Tuning a minibinder against an S24 family peptidase

The target, an S24 family peptidase from Nonomuraea (possibly just one domain of it): MRVRVEGDSMRPALVPGDWLLVRRGAAVRPGDLVVARLPGDPDQLIVKRAQWHGEEGWWLESDNQRAGGRRDSWDFGPVDEIVGRVVLRYWPLLRRR

The starting minibinder, 91 residues long: QSRYKKRLQELKEKWLKELKKQAQKFFSPEEQKIVIRYFLDMFRQMERILEEADDDDEELLEVLLEVLEFFFKRLLDALKNNPARFLKELQ

The target's site is mostly strand, comprising M1, R2, W19, L21 to R24 and V87 to W91, with L93 and L94 in a loop. It offers an oily, aromatic surface alongside several arginines. The binder meets it mainly with helices 2 and 3, while helix 4 reaches the loop. All structures and binding changes here are computed, and none has been confirmed by measurement. Each step mutates the best design so far, which I call the parent.

Step 1 is F to H at position 70, on binder helix 3, where the phenylalanine lies against the target's W19, Y90 and W91. Swap it in and the binder ends up stronger in the prediction, so this becomes the parent. H70 gives up W91, keeps W19 and Y90, and hydrogen bonds to the target's R2 and Y90. Histidine probably suits this spot because it is a flat ring that can also engage polar groups.

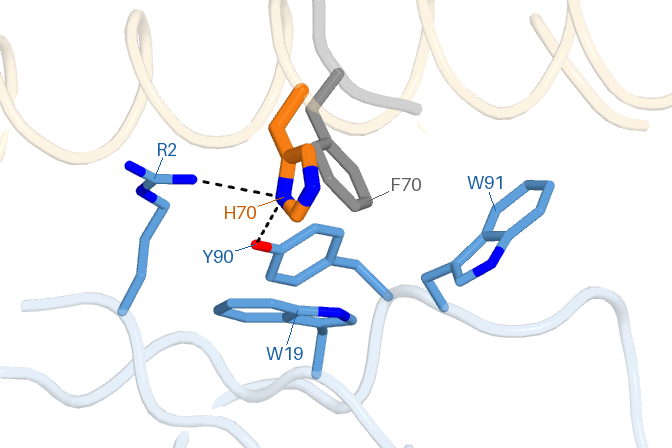
F to H at position 70 beside target R2, W19, Y90 and W91, with the old side chain gray, the new one orange and target residues blue. These views use one predicted model apiece and draw its polar contacts as dashes; the text counts only contacts that most of the models share.

Step 2 combines K to N at position 12, V to A at 67 and R to G at 74. K12 is off the interface, V67 touches the target's R2, L21 and Y90, and R74 rests on its W91. If I had to sum up the prediction in a word, it'd be neutral, and the parent stays. A67 retains only Y90 and G74 hardly reaches W91, while binder E66 gains a salt bridge to target R2. Gains and losses may be cancelling.

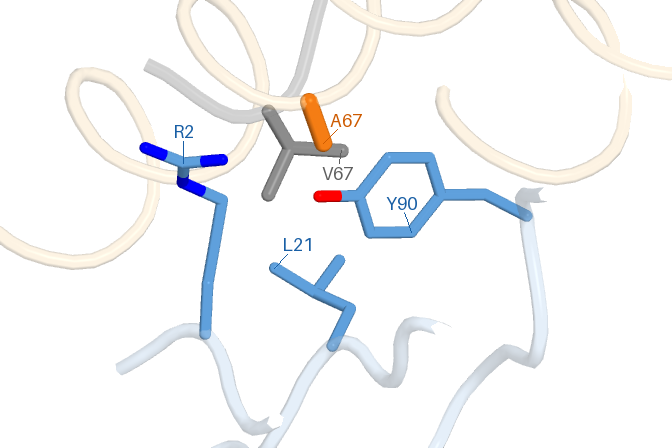
V to A at position 67, with target R2, L21 and Y90.

Step 3 makes three mutations on helix 3: E to Q at position 66, H to E at 70 and L to V at 75. E66 grazes the target's R2, H70 has the hydrogen bonds just described, and L75 touches target W91. I'd annotate the set as predicted to reduce affinity, so it is dropped. E70 forms a salt bridge with R2 and still bonds to Y90, but loses W19, while Q66 and V75 make little or no contact. A charge pair may not make up for the lost packing, though no single mutation can be blamed.

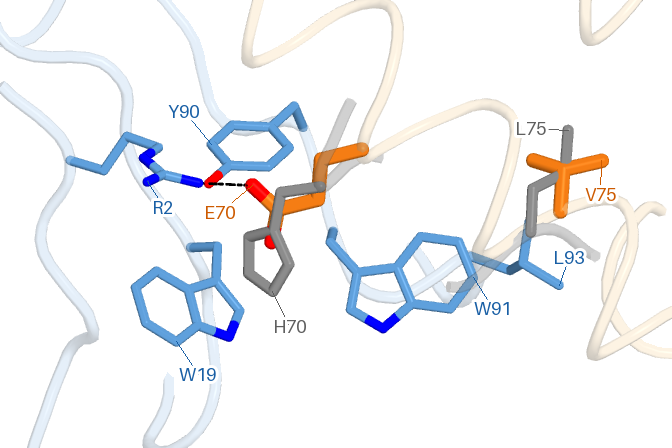
H to E at position 70 and L to V at 75, with target R2, W19, Y90, W91 and L93.

Step 4 tries E to Y at position 59, V to W at 67 and E to Y at 89. E59 pairs with the target's R24, V67 sits against its R2, L21 and Y90, and E89, on helix 4, touches its L93. This variant probably binds far less strongly and is discarded. The model cannot place it reliably, so there are no new contacts to read. My guess is that tryptophan crowds position 67, but either tyrosine could contribute.

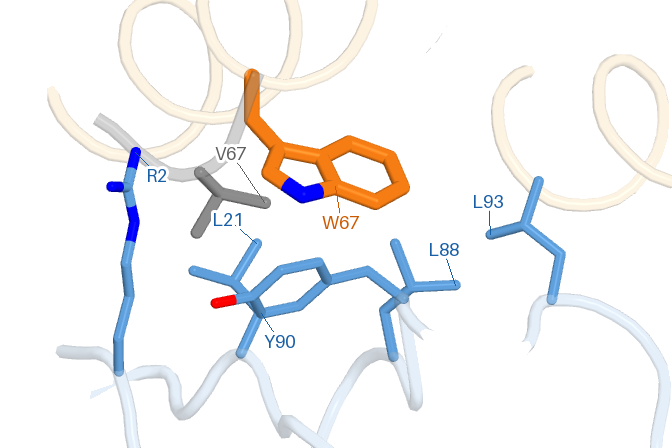
V to W at position 67, with target R2, L21, L88, Y90 and L93.

Step 5 is A to E at position 78, where the helix 3 alanine touches the target's W91. Relative to the parent, predicted binding deteriorates, so alanine stays. E78 still reaches W91, but binder F71 loses target Y90 and the loop contacts shift. A carboxylate is likely a poor neighbor for this greasy ring.

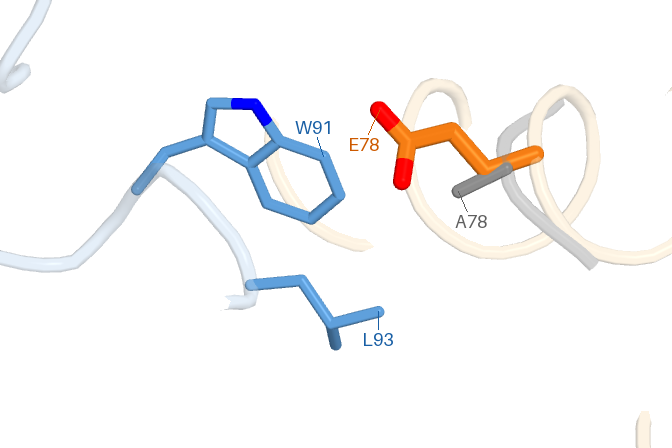
A to E at position 78, with target W91 and L93.

Step 6 brings E to A at position 52, L to F at 60, V to S at 63 and V to A at 67. On the target, E52 skims R23, L60 leans on R23, V63 touches M1 and L21, and V67 touches R2, L21 and Y90. Introduced together, these are a predicted improvement and make the new parent. F60 spreads across the target's L21, V22, R23 and V87, and S63 hydrogen bonds to the M1 backbone. A67 keeps R2 and Y90, and A52 stays marginal. Binder D54 gains a salt bridge to target R23, while E59 loses its bridge to R24. A large ring followed by small side chains may seat helix 3 better, but the credit belongs to the group.

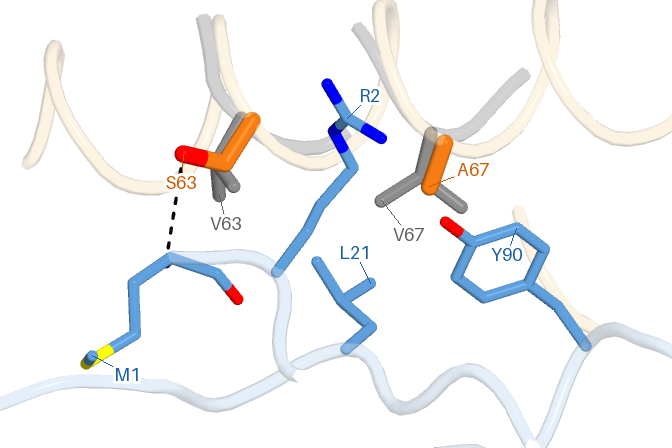
V to A at position 67 and V to S at 63, with target M1, R2, L21 and Y90.

Step 7 is A to I at position 52, D to L at 57 and H to V at 70. A52 is just within reach of the target's R23, loop residue D57 forms a salt bridge with it, and H70 bonds to target R2 and Y90. Swap these in and the predicted binder ends up far weaker, so the parent stands. No trustworthy complex emerges. Stripping polar partners from two target arginines at once is a plausible cause.

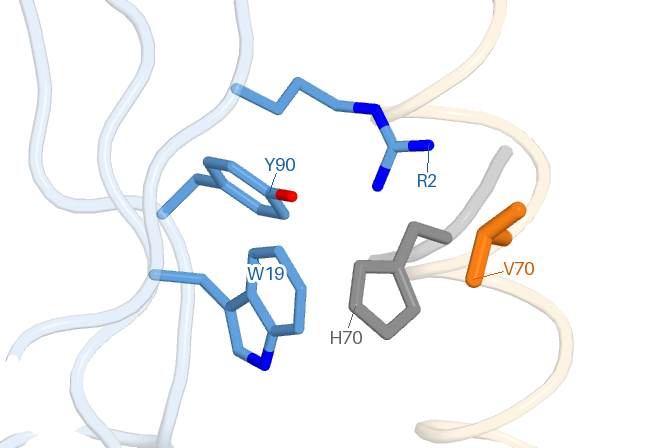
H to V at position 70, overlaid on the parent's pose, with target R2, W19 and Y90.

Step 8 is L to Y at position 90, a helix 4 leucine touching the target's L93. In a word, the prediction is neutral, and leucine stays. The tyrosine finds no lasting contact, but binder F71 picks up L93, which may compensate.

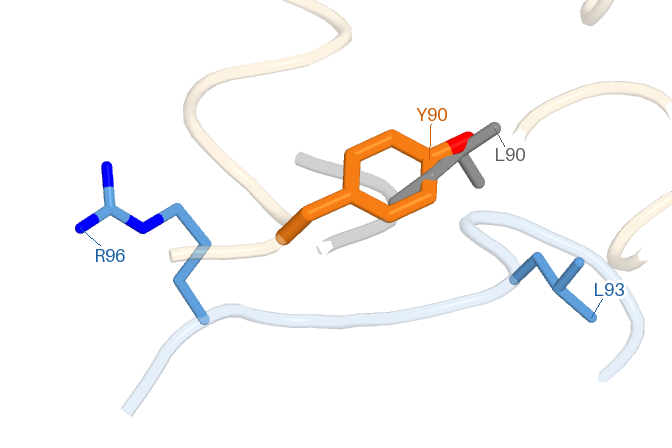
L to Y at binder position 90, with target L93 and R96.

Step 9 takes R to G at position 74 alone, removing the arginine that lies on the target's W91. This one goes down as predicted to enhance affinity, and it is carried forward. G74 has almost no contact, but binder H70 now reaches target W91 and binder M46 reaches target Y90. Clearing the long side chain may let its neighbors settle closer. The same mutation brought no net gain in step 2, with different companions and an earlier parent.

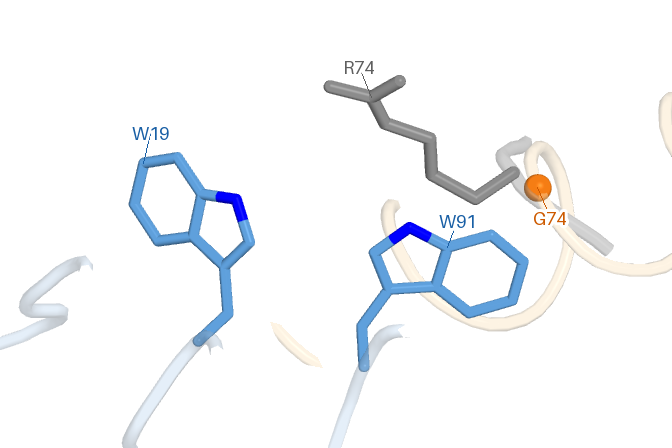
R to G at position 74, with target W19 and W91.

Step 10 combines Y to F at position 38, F to R at 60 and E to G at 89. Y38, on helix 2, touches the target's L93 and bonds to its L94 backbone, F60 covers the patch around L21 and V87, and E89 brushes the loop. The variant probably binds far less strongly and is set aside. Its placement is too uncertain to interpret, but I suspect R60, which would put a positive charge on an oily patch beside target R23.

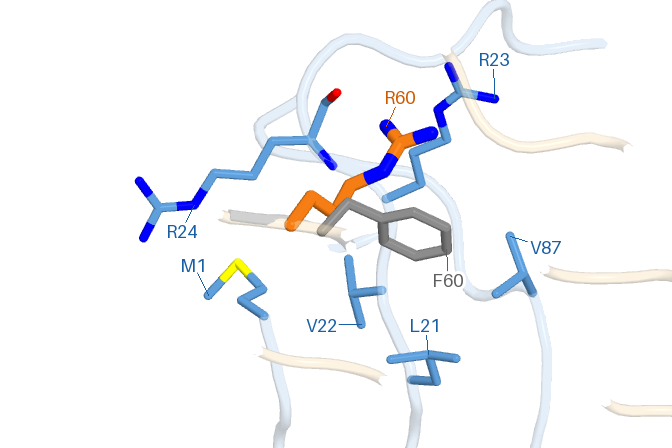
F to R at position 60, overlaid on the parent's pose, with target M1, L21, V22, R23, R24 and V87.

Step 11 is F to V at position 60 by itself, replacing the ring that spans the target's L21, V22, R23 and V87. Against the parent, predicted binding deteriorates sharply, so F60 stays. V60 only grazes R23, and binder L64 and D57 lose their holds on L21 and R23, respectively. Being hydrophobic is apparently not enough here without the reach to cover the patch.

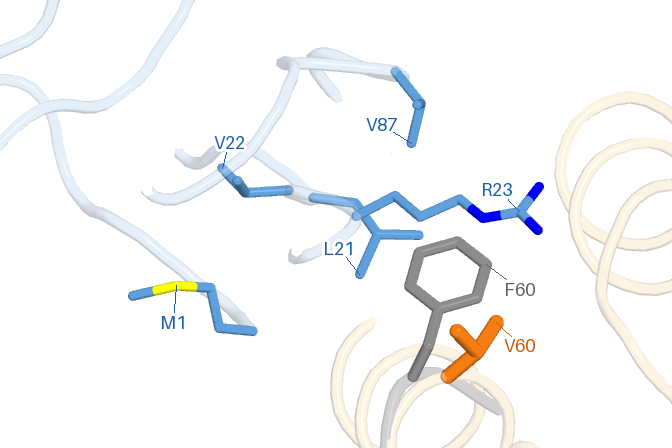
F to V at position 60, with target M1, L21, V22, R23 and V87.

Step 12 is L to I at position 75, which by now only brushes the target's W91 and L93. This is a neutral change for predicted binding and is not kept. Isoleucine makes the same faint contacts, as one might expect from a similar residue at the edge.

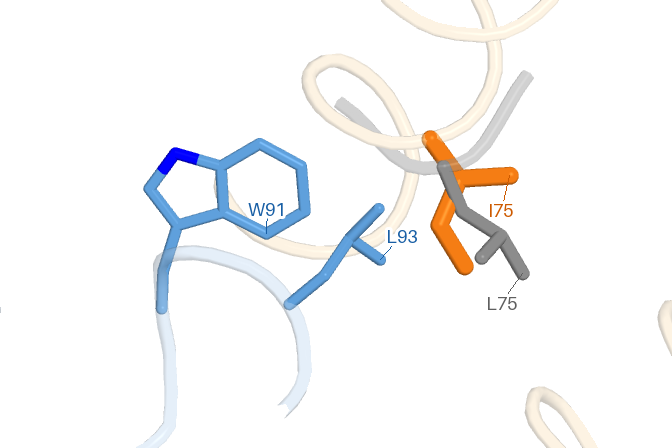
L to I at position 75, with target W91 and L93.

Step 13 is L to A at position 61, a helix 3 residue with no lasting target contact. Swap it in and the binder is expected to bind much like the parent, which stays. A61 is also off the interface. Binder D57 loses its salt bridge to target R23, suggesting that this pair is not essential by itself.

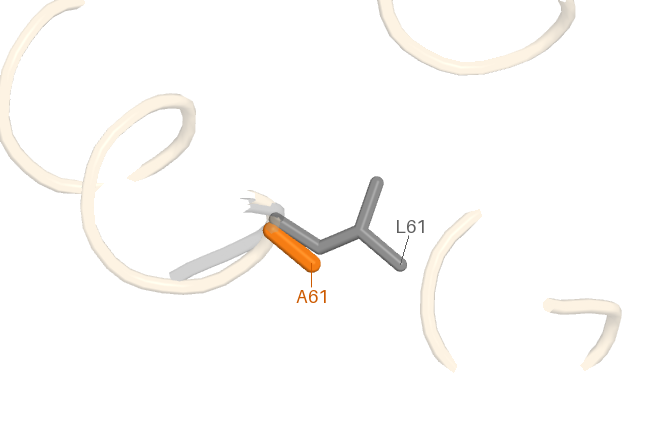
L to A at position 61, with no target residue close enough to draw.

Step 14 is L to Q at position 11, Y to A at 38 and E to G at 89. L11 is away from the target, Y38 holds its L93 and the L94 backbone, and E89 skims both leucines. My word for this prediction is better, and all three enter the parent. Q11 makes no contact and A38 and G89 very little, but binder F71 gains target Y90 and L93 as binder F86 lets go of L93. Less bulk near the loop may help F71 settle, although the mutations cannot be separated.

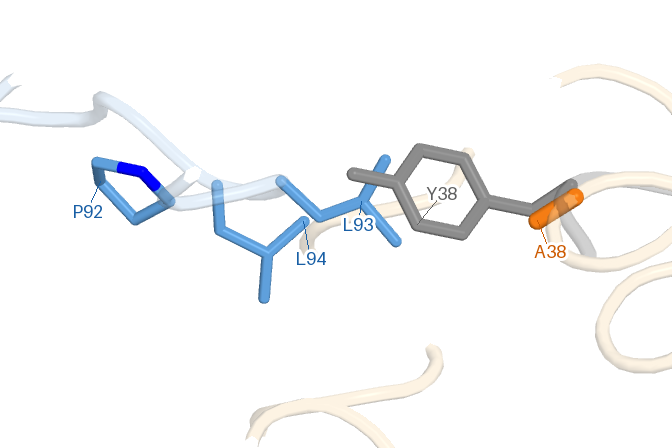
Y to A at position 38, with target P92, L93 and L94.

Step 15 is D to P at position 54, a binder loop residue salt-bridged to the target's R23. I'd mark it as affinity-neutral in the model, and aspartate stays. Proline rests against R23 instead, and that packing may offset the lost charge pair.

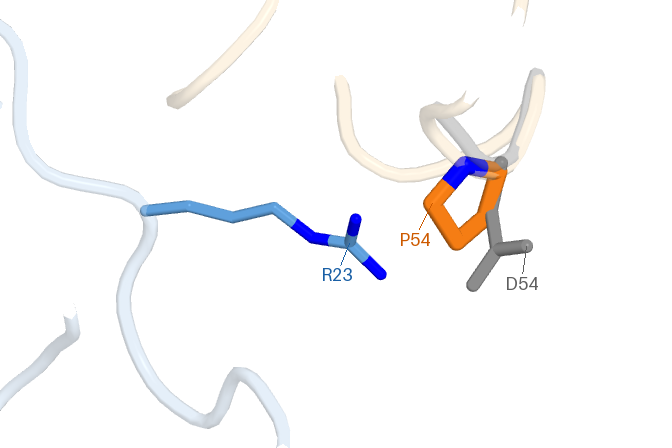
D to P at position 54, with target R23.

Step 16 is M to D at position 46, E to D at 66 and G to N at 89. M46, on helix 2, lies across the target's L88 and Y90, E66 pairs with its R2, and G89 skims its L94. The variant probably binds far less strongly and is rejected. D46 loses contact, D66 touches R2 without a salt bridge, and N89 meets L94. Binder M42 and H70 also slip off target Y90 and W91, respectively. A charge in the hydrophobic center is my main suspect, though the shorter acid at 66 may contribute.

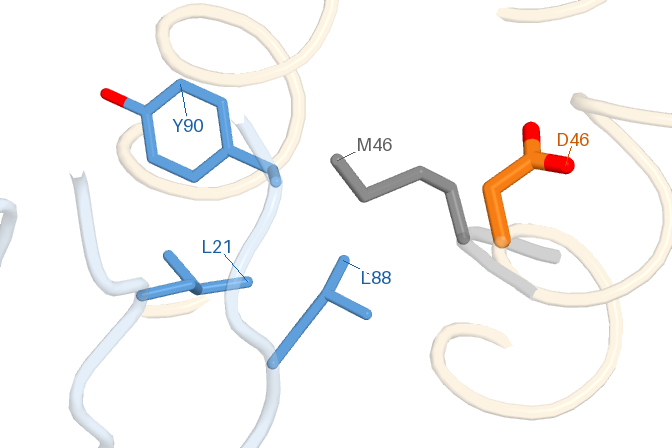
M to D at position 46, with target L21, L88 and Y90.

The best design overall comes from step 14 and also carries the mutations of steps 1, 6 and 9. It has a confidently modelled interface and is predicted to bind far better than the start.

Its sequence: QSRYKKRLQEQKEKWLKELKKQAQKFFSPEEQKIVIRAFLDMFRQMERILEAADDDDEEFLESLLEALEHFFKGLLDALKNNPARFLKGLQ

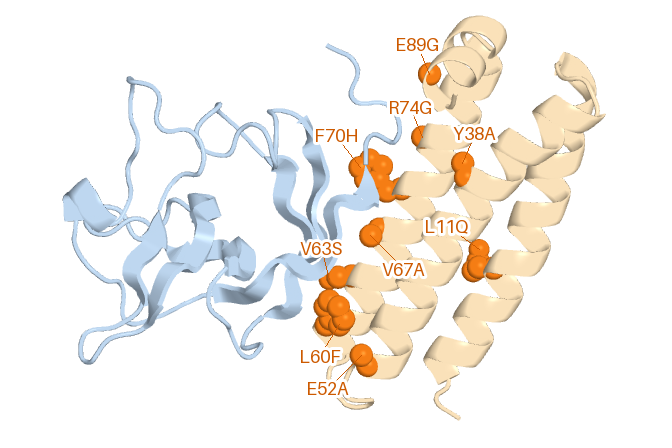
The whole final complex, with the target pale blue, the binder pale orange and side chains that differ from the start as orange spheres.

So what does this target want? The predictions favor a hydrophobic center, with binder M42, M46, I49, L64 and F71 covering the target's L21 and its stretch from V87 to L93. They favor a large ring at binder position 60 and a histidine at 70 that both packs and hydrogen bonds. Glycine is favored at 74, and small residues at 38, 63, 67 and 89 fit too, though those arrive only in groups. Acids at 54, 57 and 66 meet the target's R23 and R2, but either bridge to R23 appears individually dispensable.

The predictions argue against shrinking position 60 to valine or putting glutamate at 78. Less certainly, since the evidence comes from combined mutations, they also disfavor charge at 46 or 60, bulk at 67, and trading H70 for glutamate or valine.